The surface this binder covered was a largely hydrophobic patch of strands, loops and a neighboring helix, with charged side chains around its rim. It belonged to a putative P4-specific DNA primase from Xenorhabdus, and the sequence used may represent a single domain.

Target sequence: MEIAQQAFAQGLYQPALTKKKEAIQSNDAESSKLTLCQMGASQRGEVLLTRYNGDLALDGASETVHHYDGIVWRPVSDRDLRREMVAAFMDGKLPYSPHGISSAVDALKLQLPMMQPPERHLIGFSNGVFDLKACQFRPHRKNDWLLLANDVEFNTLFRGKLCKITHHNSGAGSIKQLPTVKAKHIEY

The starting design was a 63-residue minibinder that laid two helices across the patch: SEKAKAILIILRVSIRTLRDYYKELEEAIEEGDEERAEKVSEEIEEYLEYMRRFIRKVKEALQ

Folding the sequences together gives this model.
């Protein structure tokens, strides 16, 4: 099922988004506007996921939903999920019941990807991840599954030599210049 | 300096990771789980190699 999360995040629904019943996704969003009252629990759960930009996952051990904030996965309480579902009904000025809200949250949990333990060689910083195995710094990725990051920026210009995953101009013709470190904007 | 701070954070986190590996190894040994103890020992060895490479790069950068 194509999740309406992209339309929600980008301020539009994509009429051409397709899956098995792909042709209907975009048309449903634009032509008929299926109301939350007409949806089943699984469809409401998909709406809830879209309100989080599709950036939710479930920690199987604690049964706690987490939201990816671009750096780390943060826990989201069931109460906050319910309040967000209520907000969706209220945005449409639609009636709801406590049972309908709870069933939508339950359905959401059943469709979320399961969180994986983060790899131990990854060390999070505010501006990216240091991969100790590759000995290089790179942008954050959602699938790093990080729960914590240091509130410090990694600066790879330690005398221009740290983390020699270098972007050489050419192999043979390279100058004796110090290697550059691969990080955002850190091609110094 | 900011650069030194990041290096110290990487070392601190990696040392903490090794402590966690030690606890896992200790638990496996206490439980008599030889297969798990072997696996954890191999993971420790691999992780130490990652740290050695990082320290070598830090040493080279200080020259």
């Amino acid at each position: 099922m194509e999740i309406a999360q992209q339309a929600f995040a980008q301020g539009l629904y994509q009429p051409a988004l397709t899956k098995k019943k792909e042709a209907i996704q975009s048309n449903d969003a634009e032509s008929s506007k299926l109301t939350l009252c007409q949806m089943g629990a699984s469809q409401r759960g998909e709406v809830l996921l879209t309100r989080y930009n599709g950036d939710l996952a479930l920690d199987g051990a604690s049964e706690t939903v987490h939201h990816y904030d671009g750096i780390v996965w943060r826990p989201v309480s069931d109460r906050d999920l319910r309040r967000e579902m209520v907000a969706a009904f209220m945005d449409g000025k639609l009636p709801y019941s406590p049972h309908g809200i709870s069933s939508a949250v339950d359905a959401l949990k059943l469709q979320l990807p399961m969180m994986q333990p983060p790899e131990r060689h990854l060390i999070g910083f505010s501006n990216g991840v240091f991969d100790l195995k590759a000995c290089q710094f790179r942008p954050h990725r959602k699938n790093d599954w990080l729960l914590l990051a240091n509130d410090v920026e990694f600066n790879t210009l330690f005398r221009g030599k740290l983390c020699k995953i270098t972007h050489h101009n050419s192999g043979a013709g390279s100058i004796k210049q110090l290697p550059t470190v691969k990080a955002k904007h850190i091609e110094y | 300096s900011e650069k030194a701070k990041a290096i110290l954070i990487i070392l601190r986190v990696s040392i903490r990771t090794l402590r966690d590996y030690y606890k896992e190894l200790e638990e496996a040994i206490e439980e008599g789980d030889e297969e798990r103890a072997e696996k954890v020992s191999e993971e420790i060895e691999e992780y130490l190699e990652y740290m050695r490479r990082f320290i070598r790069k830090v040493k080279e950068a200080l020259q």

All structures and changes in binding described here were predicted by computer, and none was measured. Each variant was built from and compared with the parent sequence, meaning the best design up to that point.

The first variant combined Lys3Met and Ala6Thr in the binder's first helix, and it was predicted to boost binding. Lys3 had rested against the target's Leu157 and Phe158, whereas methionine met Phe158 and Lys161. Thr6 kept alanine's contacts with target Phe125 and Phe154, reached Phe158, and formed a hydrogen bond to the backbone of Asn155. Threonine offers both a methyl and a hydroxyl, which plausibly suited a site with aromatic rings beside exposed backbone. The binder also shifted, bringing its Lys57 against target Ile165. Neither substitution could be credited alone, and both passed into the new parent sequence.

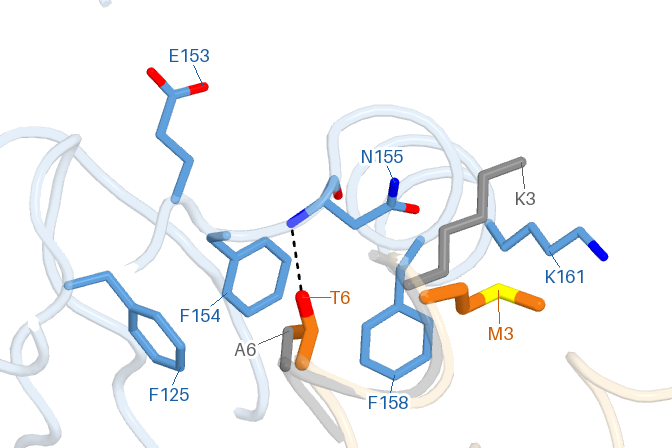
Ala6Thr and Lys3Met near target Phe125, Phe154, Asn155, Phe158 and Lys161, with old side chains in gray, new ones in orange and target residues in blue. The close-ups each come from a single predicted structure, whose polar contacts are dashed; the text counts only contacts that most of the models share.

With Val13Met and Phe54Leu, predicted affinity decreased sharply. The variant could not be placed reliably on the target, so its contacts were unknown. In the parent sequence, Val13 touched target Ile123, and Phe54, on the second helix, lay against Phe130, Leu132, Cys135 and Phe158. Leucine may have underfilled that broad site, or methionine may have crowded its own.

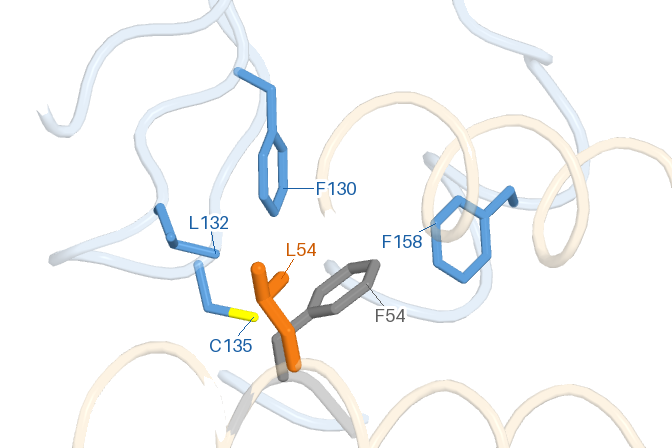
Phe54Leu overlaid on the parent sequence's pose, beside target Phe130, Leu132, Cys135 and Phe158.

Ile7Val together with Val13Thr was inferior by the score. Residue 7 still met target Phe158 and residue 13 still met Ile123, but one had lost a carbon and the other now held a hydroxyl near a nonpolar partner. The binder moved, separating its Phe54 and Ala61 from Phe158 and its Lys57 from Ile165. Small changes on the first helix seemed to have loosened the second.

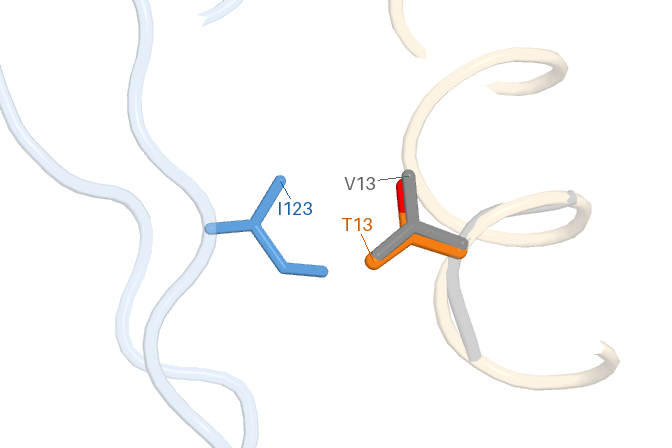
Val13Thr next to target Ile123.

The combination of Ile7Val, Glu31Ala and Tyr50Trp was predicted to diminish binding. Tryptophan had the same target neighbors as tyrosine, namely His121, Leu132 and Lys133, and position 31 stayed off the interface. Binder Tyr47 gained a contact with Arg120, and Arg53 a hydrogen bond to the Leu132 backbone. Although Val7 still touched target Phe158, binder Thr6 and Ala61 left that ring, and Lys57 left Ile165. Both variants with Val7 thus had thinner packing around Phe158, which cast suspicion on the shorter side chain.

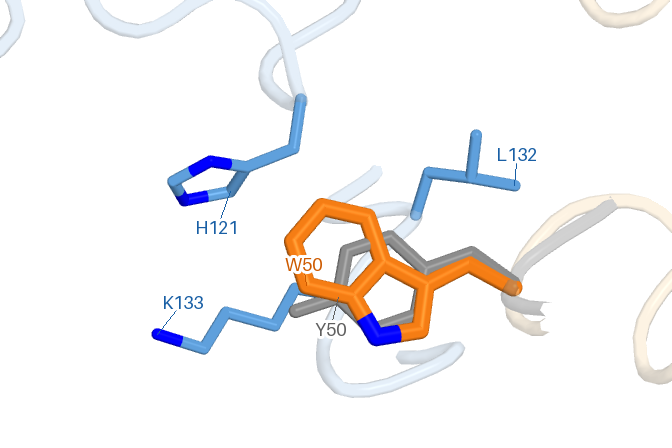
Tyr50Trp among target His121, Leu132 and Lys133.

Glu2Asp and Tyr21His brought a large decrease in predicted affinity. Asp2 stayed against target Asn155, and His21 kept tyrosine's contact with Arg120 while adding a hydrogen bond to it. As the pose shifted, binder Phe54 reached target Leu162, but Lys57 lost Cys135, and Ala61 lost both Phe158 and its backbone hydrogen bond to Lys161. A polar bond at the rim, where water competes, may have been poor compensation for these losses and for tyrosine's larger ring.

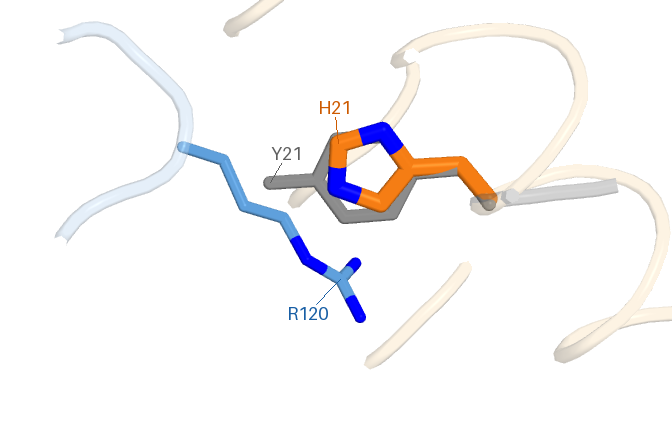
Tyr21His beside target Arg120.

A variant carrying Met3Leu and Lys57Gln scored as inferior to the parent sequence. Leu3 kept target Phe158 but traded Lys161 for Asn155, and binder Thr6 slipped off Phe158. Lys57 had lain along target Cys135, Leu162 and Ile165, of which glutamine retained only Cys135. Lysine's long hydrocarbon stem can act as a hydrophobic side chain, and the shorter amide was probably a poor replacement for it.

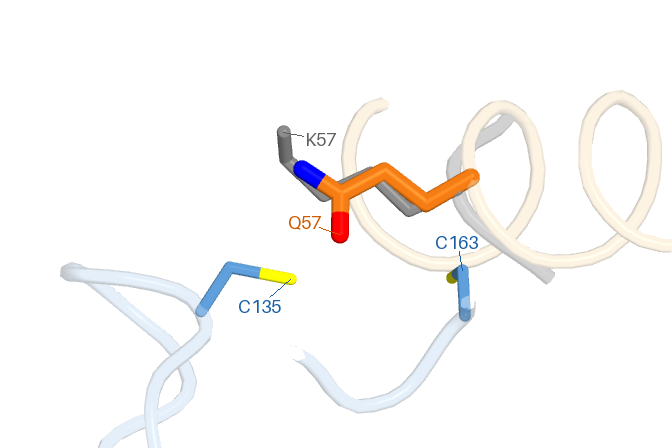
Lys57Gln near target Cys135 and Cys163.

Ile10Phe, Arg19His and Lys57Arg were together predicted to diminish binding greatly. Ile10 had nestled among target Ile123, Phe125 and Phe130, and phenylalanine extended to Leu132 and Phe154 as well. Position 19 remained out of contact, while Arg57 kept Cys135 and Leu162 but missed Ile165. The binder shifted, breaking the hydrogen bond from its Thr6 to Asn155 and parting its Lys5 from Val152 and Tyr47 from His121. Despite touching more of the target, the ring may have been too bulky to let the helix settle.

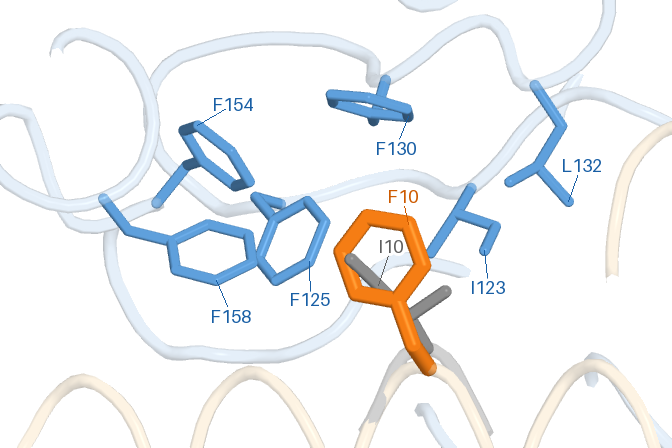
Ile10Phe surrounded by target Ile123, Phe125, Phe130, Leu132, Phe154 and Phe158.

When Glu2Ser, Met3Gln and Lys5Leu were introduced, predicted affinity decreased. Ser2 gained a hydrogen bond to target Asn155, and Leu5 met Val152 as lysine had. Gln3, however, gave up methionine's contacts with Phe158 and Lys161 and only grazed Asn155 through Leu157. Binder Thr6 and Ile7 also lost Phe158, and Lys57 lost Leu162. As with leucine at position 3, the result suggested that methionine's flexible, nonpolar chain fitted this corner better.

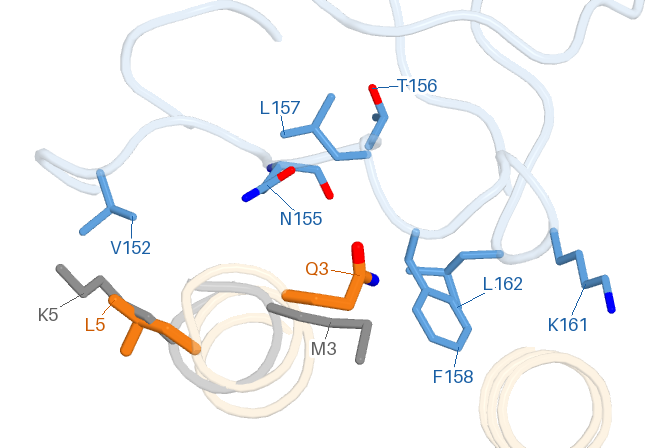
Met3Gln and Lys5Leu near target Val152, Asn155, Leu157, Phe158 and Lys161.

The variant with Ile9Val, Tyr21Glu and Ala61Arg was inferior by the score. Val9 preserved the contacts with target Phe125, Asn150 and Val152. Glu21 formed a salt bridge with Arg120, and binder Tyr47 reached that arginine too, but Glu24 lost its own bridge, so one ion pair merely replaced another. Arg61 gave up Phe158 and the backbone hydrogen bond, and it placed a positive charge near target Lys161. That repulsion was a plausible contributor, as was the removal of the Tyr21 ring.

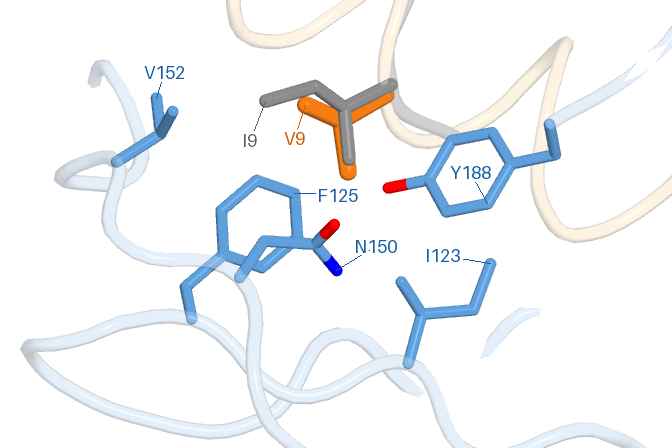
Ile9Val near target Ile123, Phe125, Asn150, Val152 and Tyr188.

Glu2Lys, Arg16Tyr and Arg19Val left predicted affinity essentially unchanged. Residue 2 still touched target Asn155 despite its reversed charge, and positions 16 and 19 had no lasting contact before or after. New hydrophobic side chains presumably had little to offer without a partner to lie against, and the parent sequence was retained.

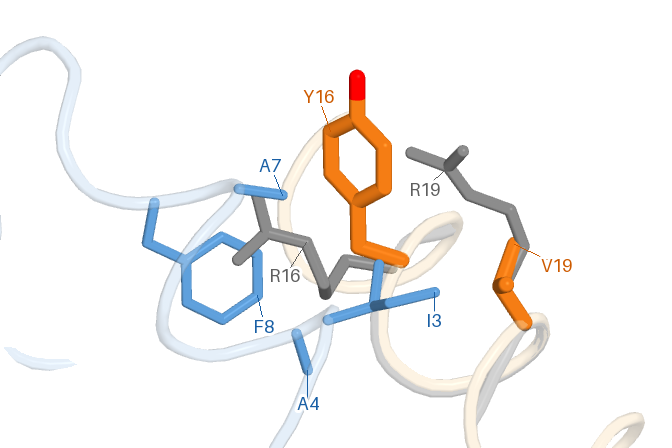
Arg16Tyr and Arg19Val, drawn with the target's Ile3, Ala4, Ala7 and Phe8.

For Ile10Tyr, Glu24Lys and Val58Phe, the prediction was greatly diminished binding. No dependable arrangement of the complex emerged, so only the old contacts offered clues. Tyrosine would have brought a ring and a hydroxyl into the hydrophobic site at target Ile123, Phe125 and Phe130. Lys24 would have faced Arg120 with a like charge, and Phe58 would have needed room where valine only brushed Phe158. Any of these could have hurt, though an aromatic residue at position 10 had now accompanied two steep declines.

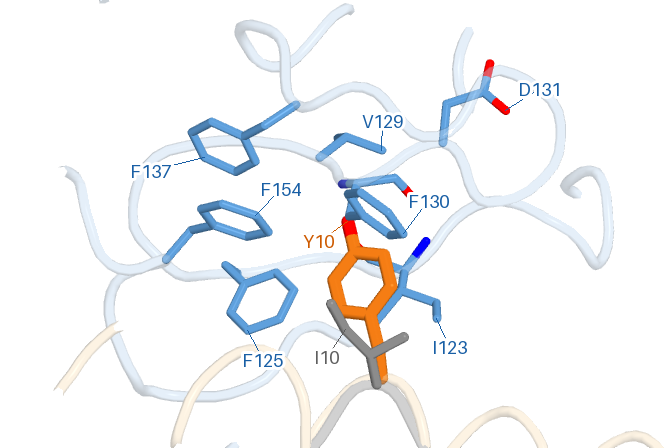
Ile10Tyr overlaid on the parent sequence's pose, near target Ile123, Phe125, Phe130 and Phe154.

Pairing Tyr50Val with Ala61Val gave about the same score as the parent sequence. Val50 kept target Leu132 and Lys133 but lost His121. Val61 added Ile165 to its contacts with Phe158 and Lys161, though without alanine's backbone hydrogen bond. Binder Glu46 gained a salt bridge to Lys133, while Lys5, Tyr47 and Lys57 each lost a partner. Gains and losses may have canceled, and neither substitution was kept.

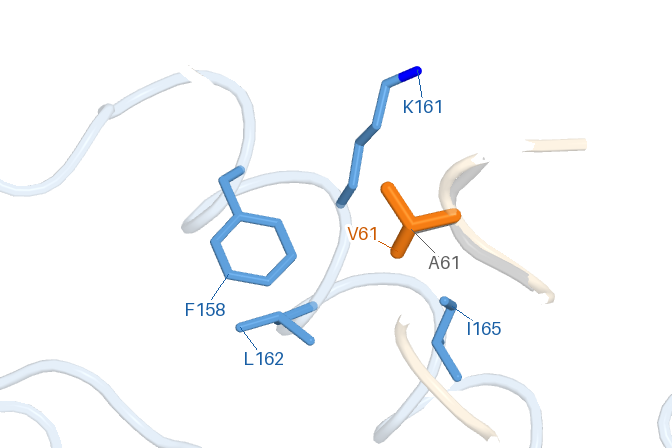
Ala61Val beside target Phe158, Lys161, Leu162 and Ile165.

Arg19Gln plus Glu24Tyr made no real difference to predicted binding. Position 19 was again off the interface. Tyrosine at 24 only skimmed target Arg120, where glutamate had formed a salt bridge, so that ion pair appeared dispensable. The parent sequence stayed as it was.

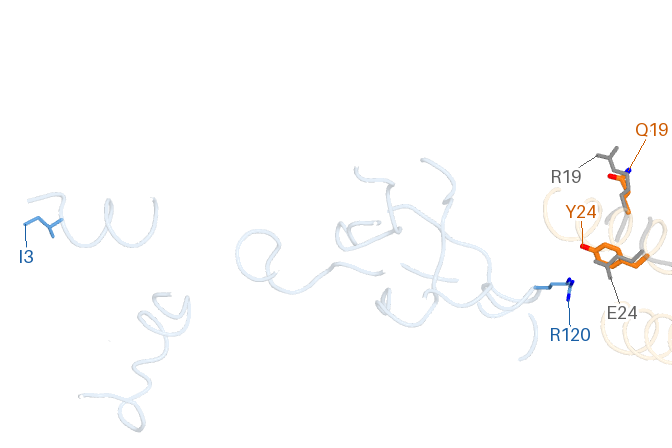
Glu24Tyr and Arg19Gln, drawn with the target's Arg120 and Ile3.

With Ile9Thr, Ala61Ile and Leu62Phe, predicted affinity increased. Thr9 kept target Phe125 and Asn150 but released Val152, and position 62 made no lasting contact in either form. Ile61 lacked alanine's backbone hydrogen bond, yet it lay against Phe158, Lys161, Leu162 and Ile165, reaching further along the target helix than valine had. Filling this mostly nonpolar surface was the likeliest source of the gain, although no variant isolated it. All three substitutions entered the parent sequence.

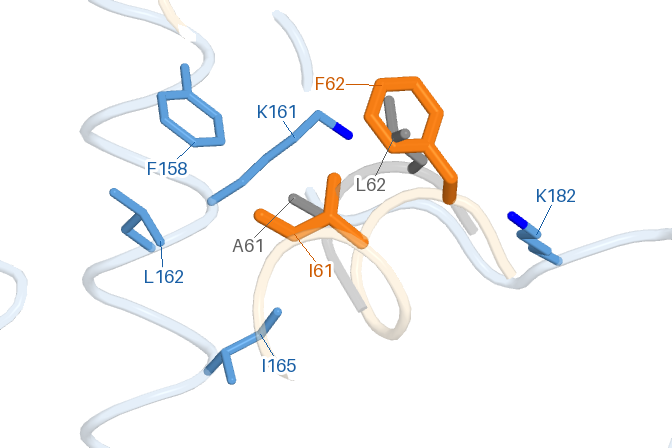
Ala61Ile and Leu62Phe near target Phe158, Lys161, Leu162, Ile165 and Lys182.

Lys57Ile and Gln63Ser were roughly neutral by the score. In the updated parent sequence, Lys57 touched target Cys135 and Leu162, while isoleucine touched Leu162 and Ile165. Residue 63 stayed clear of the target. Binder Arg53 gained a hydrogen bond to the Leu132 backbone, but Phe54 lost Cys135 and Ile61 lost Leu162. Position 57 apparently did not need a charge, though the swap earned no place in the design.

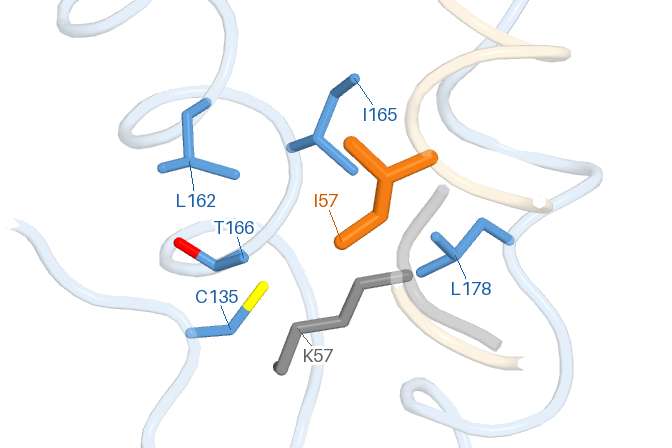
Lys57Ile near target Cys135, Leu162, Ile165 and Thr166.

Predicted affinity held about level with Lys59Leu, Glu60Tyr and Gln63Asn. Tyr60 leaned on target Ile165 just as glutamate had, and positions 59 and 63 remained outside the interface. Binder Val58 gained Phe158 while Ile61 lost Leu162, apparently an even trade, and the substitutions were dropped.

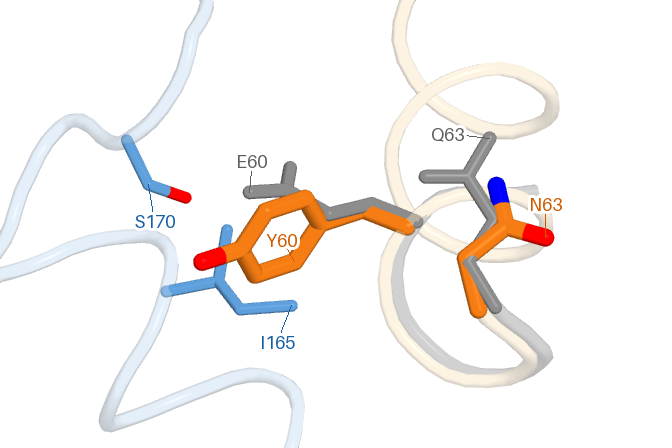
Glu60Tyr and Gln63Asn near target Ile165 and Ser170.

The best design overall carried Lys3Met, Ala6Thr, Ile9Thr, Ala61Ile and Leu62Phe. It was far superior to the starting design by the score, and its interface was modeled with confidence.

Final sequence: SEMAKTILTILRVSIRTLRDYYKELEEAIEEGDEERAEKVSEEIEEYLEYMRRFIRKVKEIFQ

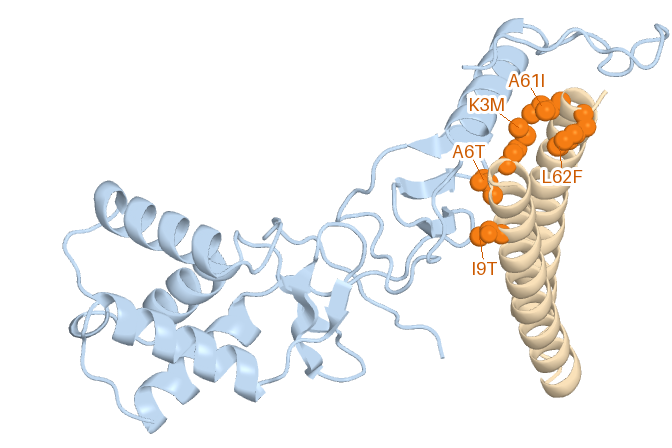
The final complex, with the target in pale blue, the binder in pale orange and side chains that differ from the start as orange spheres.

For this target, the predictions favored a close nonpolar fit around Phe158, supplied by binder Met3, Thr6, Ile7, Phe54 and Ile61. Thr6 also hydrogen-bonded to the target's Asn155 backbone, and Ile61 covered the helix through Ile165. At the strands bearing target Ile123, Phe125 and Phe130, they favored branched aliphatic residues, binder Ile10 and Val13, with threonine accepted at position 9. Binder position 57 suited lysine or isoleucine against target Leu162, and Tyr21 was the preferred partner for Arg120. Tyr47 and Tyr50 covered the target's His121 and Leu132, although valine was tolerated at 50.

Since substitutions always came in groups, the cautions are inferences. The predictions disfavored aromatic rings at binder position 10, a shorter side chain at 7, replacements for Met3, Val13, Tyr21 or Phe54, glutamine or arginine at 57, and a positive charge at 61 beside target Lys161. They gave little reward for extra polar bonds at the rim, especially when packing against Phe158 was lost along the way.